# Tuning an antibody Fv against a DUF3598 domain-containing protein

The target is a DUF3598 domain-containing protein from Chitinophagaceae.

Target sequence: MNDQQLCGKWTGTYTYGNEYDEPLKGKTVSFEMELTVVNGFIKGRCTDAESTRHFQAPATIEGIIVDDNTVRFVKRYPHYWQHEKSGPRFLPKLPSQEINYSGEFGNNEFEGEWEIVTVLVDAHGEMVNYRGVGNWIMRRVEVDQLTS

Starting heavy chain (HC) and light chain (LC) variable domains, each numbered sequentially: VH: DVQLQESGPSLVKPSQTLSLTCSVTGDSISNDAWSWIRKFPGNRLEYMGYVFDEEIRNYNPSLKSRISITRDTSKNQYYLDLNSVTTEDTATYYCANFNGSYWGQGTLVTVSA VL: DIVLTQSPATLSVTPGNSVSLSCRASQSLSYSLHWYQQKSHESPRLLIKYASILMSGIPSRFRGRGRGTRFRLSINSVETEDFGMYFCQQRYDLRFTFGGGTKLEIK

A model of the two together, with the target as the first chain:
Amino acid sequence: MNDQQLCGKWTGTYTYGNEYDEPLKGKTVSFEMELTVVNGFIKGRCTDAESTRHFQAPATIEGIIVDDNTVRFVKRYPHYWQHEKSGPRFLPKLPSQEINYSGEFGNNEFEGEWEIVTVLVDAHGEMVNYRGVGNWIMRRVEVDQLTS
Amino acid sequence: DVQLQESGPSLVKPSQTLSLTCSVTGDSISNDAWSWIRKFPGNRLEYMGYVFDEEIRNYNPSLKSRISITRDTSKNQYYLDLNSVTTEDTATYYCANFNGSYWGQGTLVTVSA
Amino acid sequence: DIVLTQSPATLSVTPGNSVSLSCRASQSLSYSLHWYQQKSHESPRLLIKYASILMSGIPSRFRGRGRGTRFRLSINSVETEDFGMYFCQQRYDLRFTFGGGTKLEIK
Repeated sequence: MNDQQLCGKWTGTYTYGNEYDEPLKGKTVSFEMELTVVNGFIKGRCTDAESTRHFQAPATIEGIIVDDNTVRFVKRYPHYWQHEKSGPRFLPKLPSQEINYSGEFGNNEFEGEWEIVTVLVDAHGEMVNYRGVGNWIMRRVEVDQLTS
Repeated sequence: DVQLQESGPSLVKPSQTLSLTCSVTGDSISNDAWSWIRKFPGNRLEYMGYVFDEEIRNYNPSLKSRISITRDTSKNQYYLDLNSVTTEDTATYYCANFNGSYWGQGTLVTVSA
Repeated sequence: DIVLTQSPATLSVTPGNSVSLSCRASQSLSYSLHWYQQKSHESPRLLIKYASILMSGIPSRFRGRGRGTRFRLSINSVETEDFGMYFCQQRYDLRFTFGGGTKLEIK
């Protein structure tokens, strides 16, 4: 995979893994990603159906092309947030989480895993370790908008 | 262009409190979490802990009860206090932001009678 | 507690040759391992986050690999500015433990 094959707009979904509690377990969320790639370095922006309406800016993407068909990147939201039973909780004074994405390209799509290893704030204000995992896929948004 | 600078005494007597200041320029300290790391003779690094805006919640358990990390947003500074030091606390002390992308130059603190 | 074991302790290399440094964890970290460089009289510099993601401004001759318990840092065609100490750090739990380091020195 070269820089040009990865540059541009992508649409996809991420899915919460089986170790999450309901209602997150198996929950699938749509996202859009726009990437710029130079000398194998990936930069970009990501919006998603779950969190974007709560922020004034999209999440950022930074990463690399590892080999011919493999990518590694980190997604970072504008502010820290976490799921709670009462809904999302935003904690703008905590360092933003970094969500680790790994994926392989084949059949015109990427698929892979995401992982977050971060600190949550519990009900008593204590910071506790947290690890979450899931899967993701994305396909290029077709640029020929004038064809029907 | 974020910069961090450690300051404080280079010599502390056993049983006293080691107090260091990290001065941050180029960004507000309210925009990140801020860490202290030390390097012992023999090149061993130890993560000491970090401060967030309201409470210091994550200290290395080996230092619990002796360590306090605080901040002053009006001065754009954060601080290390390490109580009841011994010669085993002799080290170079670094300030750094949470993810480790910015570090100070380090300051050597010697604990001796 | 998580223990990181770096090997070798010292690695002597002629500039222009390539090297690989090892970091082994006592339990799986998944990707949560960072690599730092520290040259004489300097502070640590973050080279690689999450096993393989090269930090902006770090030369592409540096590469990280690994997942789980075994991690490697490779330097293709070592340059004279690369000599110094290299540390791995786990970011899996809040101890943020460092490895013991590898000294890269001129042969």

Every structure and every effect on binding described here comes from computation, not from experiment.

## LC S52L

LC Ser52, in CDR-L2, forms a hydrogen bond with target Arg72. Is replacing it with leucine a good idea or a bad idea for predicted binding?

Result: A bad idea; predicted binding drops sharply. The variant has no reliably modelled complex, so its contacts are unknown. Leucine cannot make the hydrogen bond, but the likelier problem is its bulk in a spot that fits serine. The starting design stays.

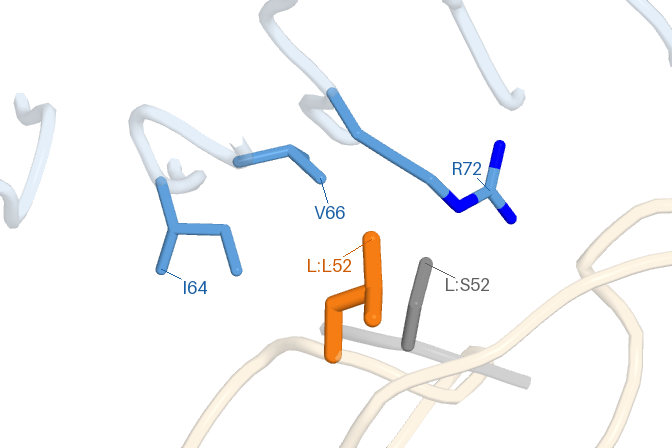
LC S52L beside target Ile64, Val66 and Arg72, with the old side chain gray, the new one orange and target residues blue. Here and below, any dashes link polar atoms that lie close in one sampled model; the discussion ignores those that don't recur across predictions.

## HC I56L

HC Ile56, in CDR-H2, has no consistent contact with the target. Which tag fits the predicted binding of I56L against the starting design: better, worse or tie?

Result: Better, and the mutation is kept. HC Leu56 rests against target Leu94 and Met127, while LC Tyr92 gains a backbone hydrogen bond with target Asn129. Leucine branches farther from the backbone than isoleucine, which may help it settle onto this hydrophobic patch in the current design.

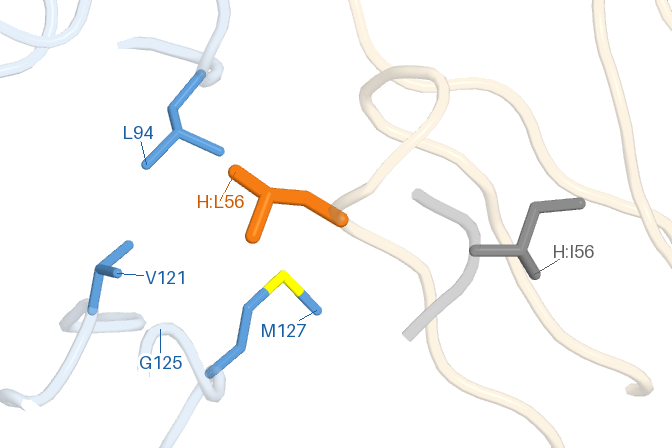
HC I56L near target Leu94, Val121, Gly125 and Met127, with the old binder superimposed on the new pose.

## HC F98Y

HC Phe98, in CDR-H3, lies against target Pro95. Suppose someone claims that F98Y and the best design so far bind about equally in the model. True or false?

Result: False; the variant is predicted to bind better and is carried forward. HC Tyr98 still meets target Pro95, and aromatic rings generally pair well with proline. The added hydroxyl makes no evident new bond, so the contacts leave the gain unexplained.

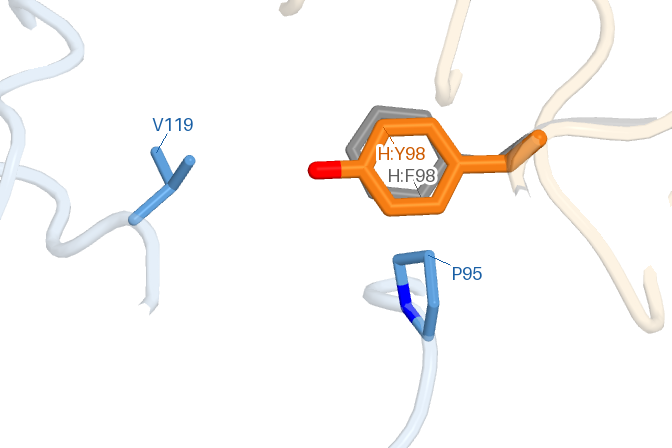
HC F98Y with target Pro95 and Val119.

## LC Y31D

LC Tyr31, in CDR-L1, leans on target Arg72 and Ser102. If Y31D were built, would it be expected to beat the best design so far?

Result: Probably not; it is predicted to fall far short, and LC Tyr31 stays. No dependable binding pose emerges. Aspartate might seem a natural partner for target Arg72, but it gives up the broad ring that covers this part of the target's strands, and charge apparently cannot replace that surface.

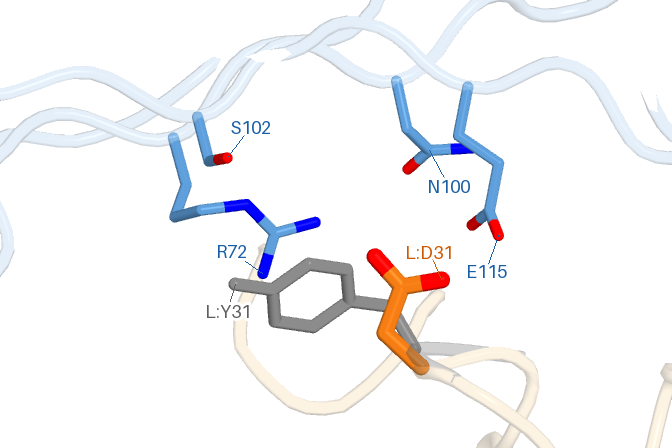
LC Y31D, overlaid on the earlier design's pose, near target Arg72, Asn100, Ser102 and Glu115.

## LC S30D

Next door, LC Ser30 donates a hydrogen bond to target Glu115. Going by the prediction, is aspartate here a good idea or a bad one?

Result: A bad one; computed binding falls steeply and the mutation is dropped. The variant cannot be placed on the target with confidence. Aspartate probably turns a hydrogen bond into repulsion, since it and target Glu115 are both negatively charged.

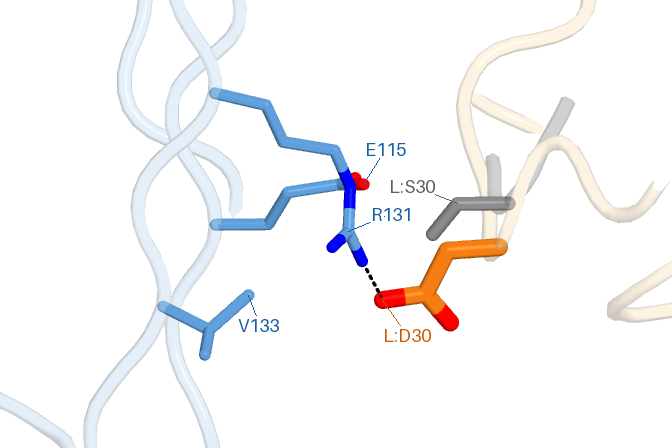
LC S30D beside target Glu115, Arg131 and Val133.

## HC F52Y

HC Phe52, in CDR-H2, nestles among target Leu94, Pro95 and Met127. Compared with the best design so far, should F52Y be tagged better, worse or tie for predicted binding?

Result: Worse, by a wide margin, so HC Phe52 stays. The tyrosine hydrogen-bonds to the backbone of target Pro92, Lys93 and Leu94 and lies against Lys93, Leu94 and Pro95, but it leaves Met127.

Other contacts shift too. LC Tyr31 picks up target Asn100, and LC Asp93 picks up target Met127. Meanwhile HC Ala33 loses target Pro95, HC Tyr50 loses target Met127, and HC Leu56 loses target Val121. Accommodating the hydroxyl seems to disturb the surrounding hydrophobic fit, a cost that new hydrogen bonds need not repay.

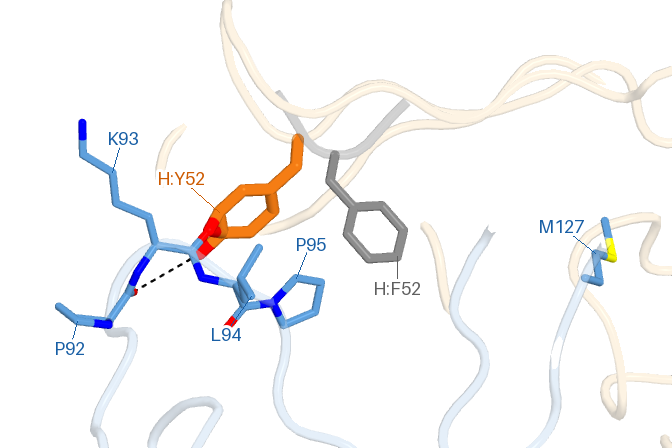
HC F52Y among target Pro92, Lys93, Leu94, Pro95 and Met127.

## LC S52G

This mutation removes the side chain of LC Ser52, the hydrogen-bond partner of target Arg72. True or false: the variant and the best design so far have about the same predicted binding?

Result: True, about the same, and serine is retained. LC Gly52 only grazes target Ile64 and Arg72. The serine's hydrogen bond therefore looks dispensable, which supports the idea that leucine's trouble here is its size.

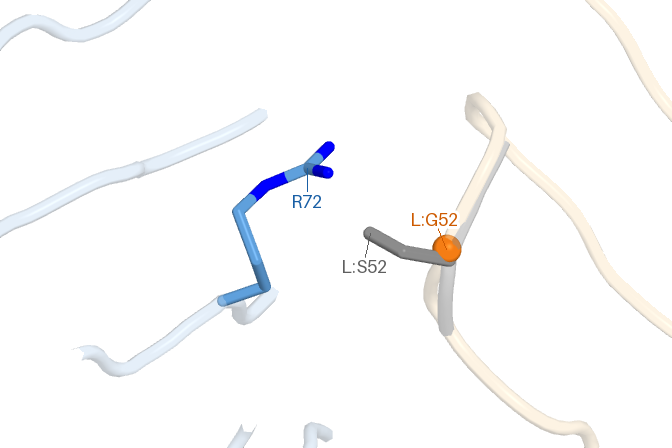
LC S52G next to target Arg72.

## HC L56F

HC Leu56 now sits against target Val121 and Met127. Would a variant with phenylalanine here be expected to outdo the best design so far?

Result: Probably not; predicted binding is weaker, and leucine stays. HC Phe56 keeps both contacts and also reaches target Leu94, so lost contacts do not explain the decline. A rigid, flat ring may simply fit this patch less comfortably than an aliphatic side chain.

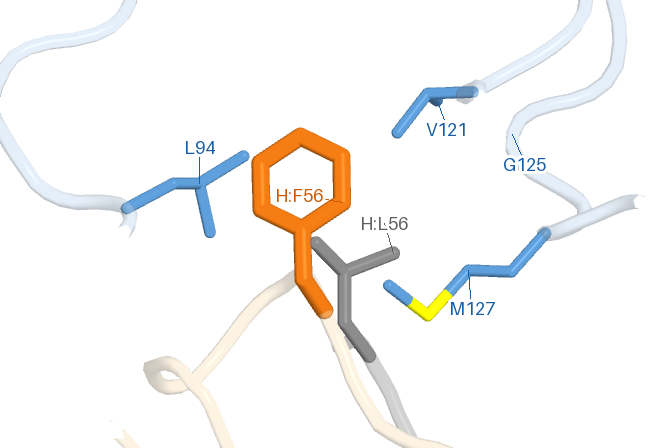
HC L56F with target Leu94, Val121, Gly125 and Met127.

## LC L54P

LC Leu54, in CDR-L2, touches target Phe41. Is proline a good idea or a bad idea for modelled binding?

Result: A good idea; predicted affinity rises, and the variant becomes the best design so far. LC Pro54 contacts both target Phe41 and Ile64. Elsewhere, LC Tyr92 gains target Val117, while LC Arg63 loses a salt bridge with target Asp67. Proline's compact ring probably suits these hydrophobic partners, and it may also steady the loop.

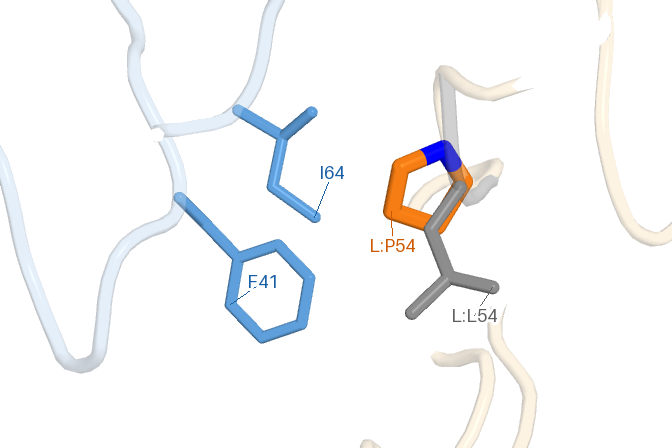
LC L54P beside target Phe41 and Ile64.

## HC F52Y with LC D93Y

HC Phe52 contacts target Leu94, Pro95 and Met127, while LC Asp93, in CDR-L3, just brushes target Asn129. With both changed to tyrosine, is predicted binding better, worse or tied with the best design so far?

Result: Worse, and neither mutation is kept. HC Tyr52 holds only target Pro95, and LC Tyr93 still hardly reaches target Asn129. HC Ala33 again loses target Pro95, HC Tyr50 again loses target Met127, and LC Tyr92 loses target Arg131. The pattern resembles that of F52Y alone, making it the likelier cause, though the effect of D93Y is not isolated.

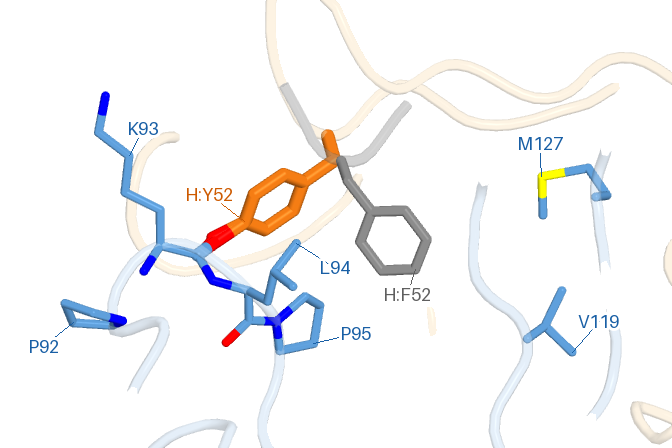
HC F52Y in the double variant, with target Pro92, Lys93, Leu94, Pro95, Val119 and Met127.

## LC L29I

LC Leu29, in CDR-L1, makes no lasting contact with the target. Consider the claim that L29I is predicted to bind about as well as the best design so far. Is it true or false?

Result: True; the two are about level in the model, and leucine stays. LC Ile29 does not engage the target either. A swap between similar hydrophobic residues off the contact surface probably changes little that the target meets.

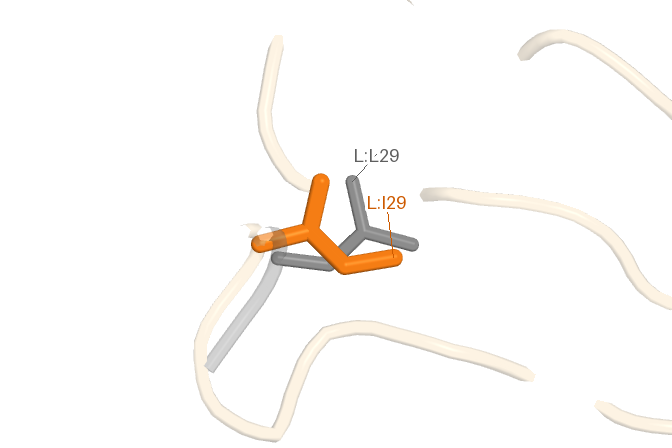
LC L29I, with no target residue near enough to be drawn.

## LC Y31R

LC Tyr31 now lies across target Arg72, Asn100 and Ser102. Assuming Y31R were made, would its predicted binding surpass that of the best design so far?

Result: Probably not; it is computed to be far weaker and is set aside. No trustworthy complex is obtained. Arginine could be repelled by target Arg72, but since aspartate also does badly, the simpler inference is that this site depends on the tyrosine ring.

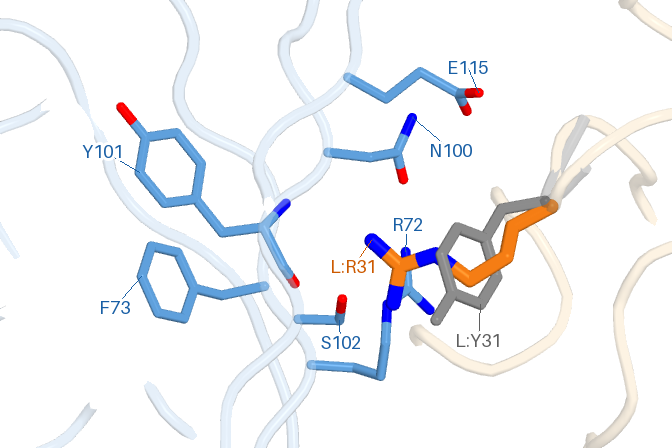
LC Y31R, superimposed on the earlier design's pose, near target Arg72, Phe73, Asn100, Tyr101, Ser102 and Glu115.

## HC R57K with LC R95H

HC Arg57, in CDR-H2, only skims target Met127, and LC Arg95, in CDR-L3, has no regular target contact. Is changing them to lysine and histidine, respectively, a good or a bad idea for predicted binding?

Result: A good idea; modelled affinity rises, and both mutations are carried forward. HC Lys57 still only skims target Met127, and LC His95 remains out of contact. Elsewhere, LC Ile53 gains a contact with target Glu62. The benefit may be indirect, and neither mutation can be credited alone.

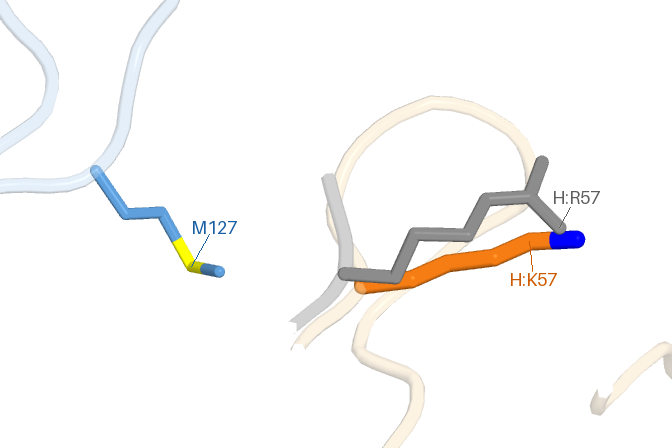
HC R57K in the double variant, near target Met127.

## LC S30G with LC P54L

LC Ser30 hydrogen-bonds to target Glu115, and LC Pro54 contacts target Phe41 and Ile64. How would you tag the predicted binding of S30G plus P54L against the best design so far: better, worse or tie?

Result: Worse, so serine and proline stay. LC Gly30 has only a faint contact with target Glu115, and LC Leu54 keeps target Phe41 but loses Ile64. In the framework, LC Ser60 loses target Phe41 and LC Arg63 loses target Ile64. Undoing the earlier proline gain probably contributes, while the cost of the missing hydrogen bond cannot be separated out.

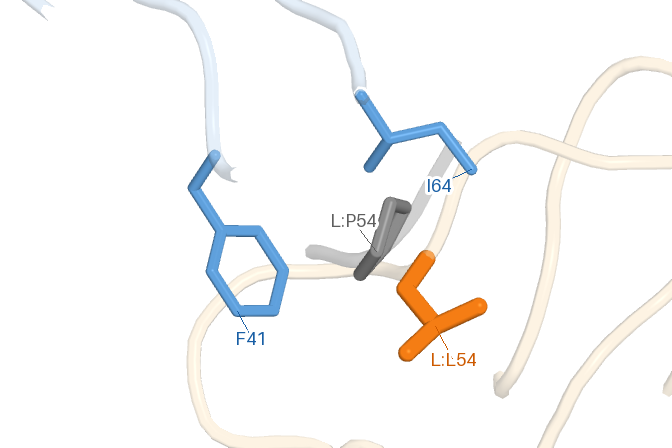
LC P54L in the double variant, with target Phe41 and Ile64.

## HC L56I

HC Leu56 contacts target Val121 and Met127, and this mutation restores the original isoleucine. True or false: the variant and the best design so far are predicted to bind about equally?

Result: True, about equally, and leucine is retained. HC Ile56 now reaches target Leu94, Val121 and Met127, although HC Asp53 loses target Lys93 and LC Ile53 loses target Glu62. Leucine's earlier advantage seems to depend on context: with the other mutations in place, either side chain can engage the patch.

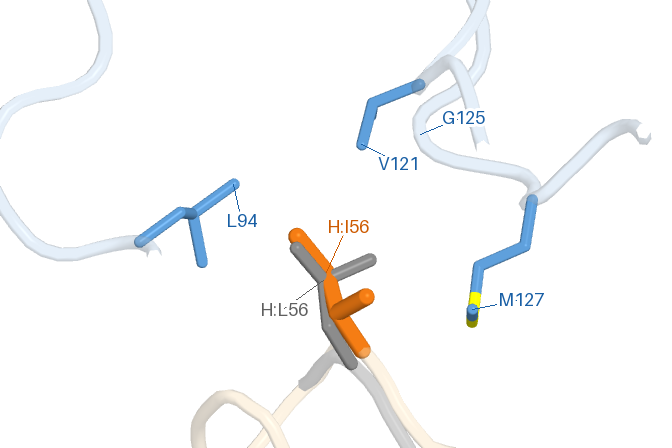
HC L56I near target Leu94, Val121, Gly125 and Met127.

## The final design

The best design overall carries HC I56L, R57K and F98Y together with LC L54P and R95H. It is predicted to bind far better than the starting design, and its interface is modelled with confidence.

Final sequences: VH: DVQLQESGPSLVKPSQTLSLTCSVTGDSISNDAWSWIRKFPGNRLEYMGYVFDEELKNYNPSLKSRISITRDTSKNQYYLDLNSVTTEDTATYYCANYNGSYWGQGTLVTVSA VL: DIVLTQSPATLSVTPGNSVSLSCRASQSLSYSLHWYQQKSHESPRLLIKYASIPMSGIPSRFRGRGRGTRFRLSINSVETEDFGMYFCQQRYDLHFTFGGGTKLEIK

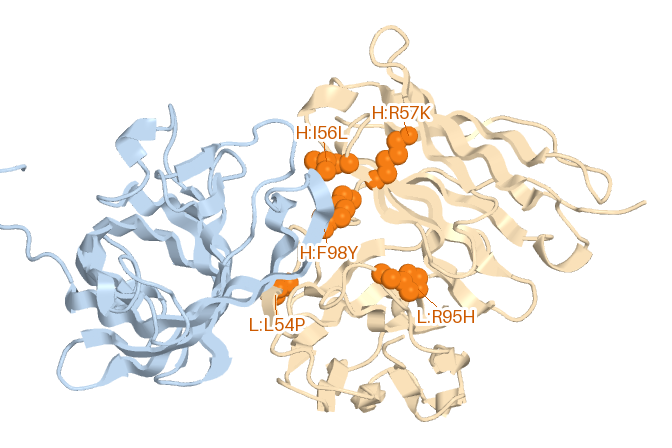
The whole final complex, with the target pale blue, the binder pale orange and the side chains that differ from the start as orange spheres.

## What this target wants from a binder

On the target strands bearing Arg72, Asn100 and Ser102, the predictions favor tyrosine at LC position 31, which in the final model also hydrogen-bonds to target Ser102. Beside it, they favor a small, uncharged serine at LC position 30, facing target Glu115. LC position 52 does best with a small residue, serine or glycine, and proline at LC position 54 suits target Phe41 and Ile64.

Around target Leu94, Pro95, Val121 and Met127, the predictions favor a close hydrophobic fit: phenylalanine at HC position 52, tyrosine at HC position 98, and leucine or, in the final setting, isoleucine at HC position 56. HC Lys57 and LC His95 are favored as a pair, for unclear reasons.

Other contacts in the final model were never tested by mutation. LC Lys49 forms salt bridges with target Glu62 and Glu98, and LC Arg67 with target Glu113. LC Tyr50 hydrogen-bonds with target Arg72 and Glu98, while LC Ile53, Tyr92 and Leu94 add packing along the target's strands.

The predictions argue against either charge at LC position 31, an acid at LC position 30, leucine's bulk at LC position 52, an added hydroxyl at HC position 52 and an aromatic ring at HC position 56. Overall, they favor side chains that fit the existing surface over those that merely add size or hydrogen bonds.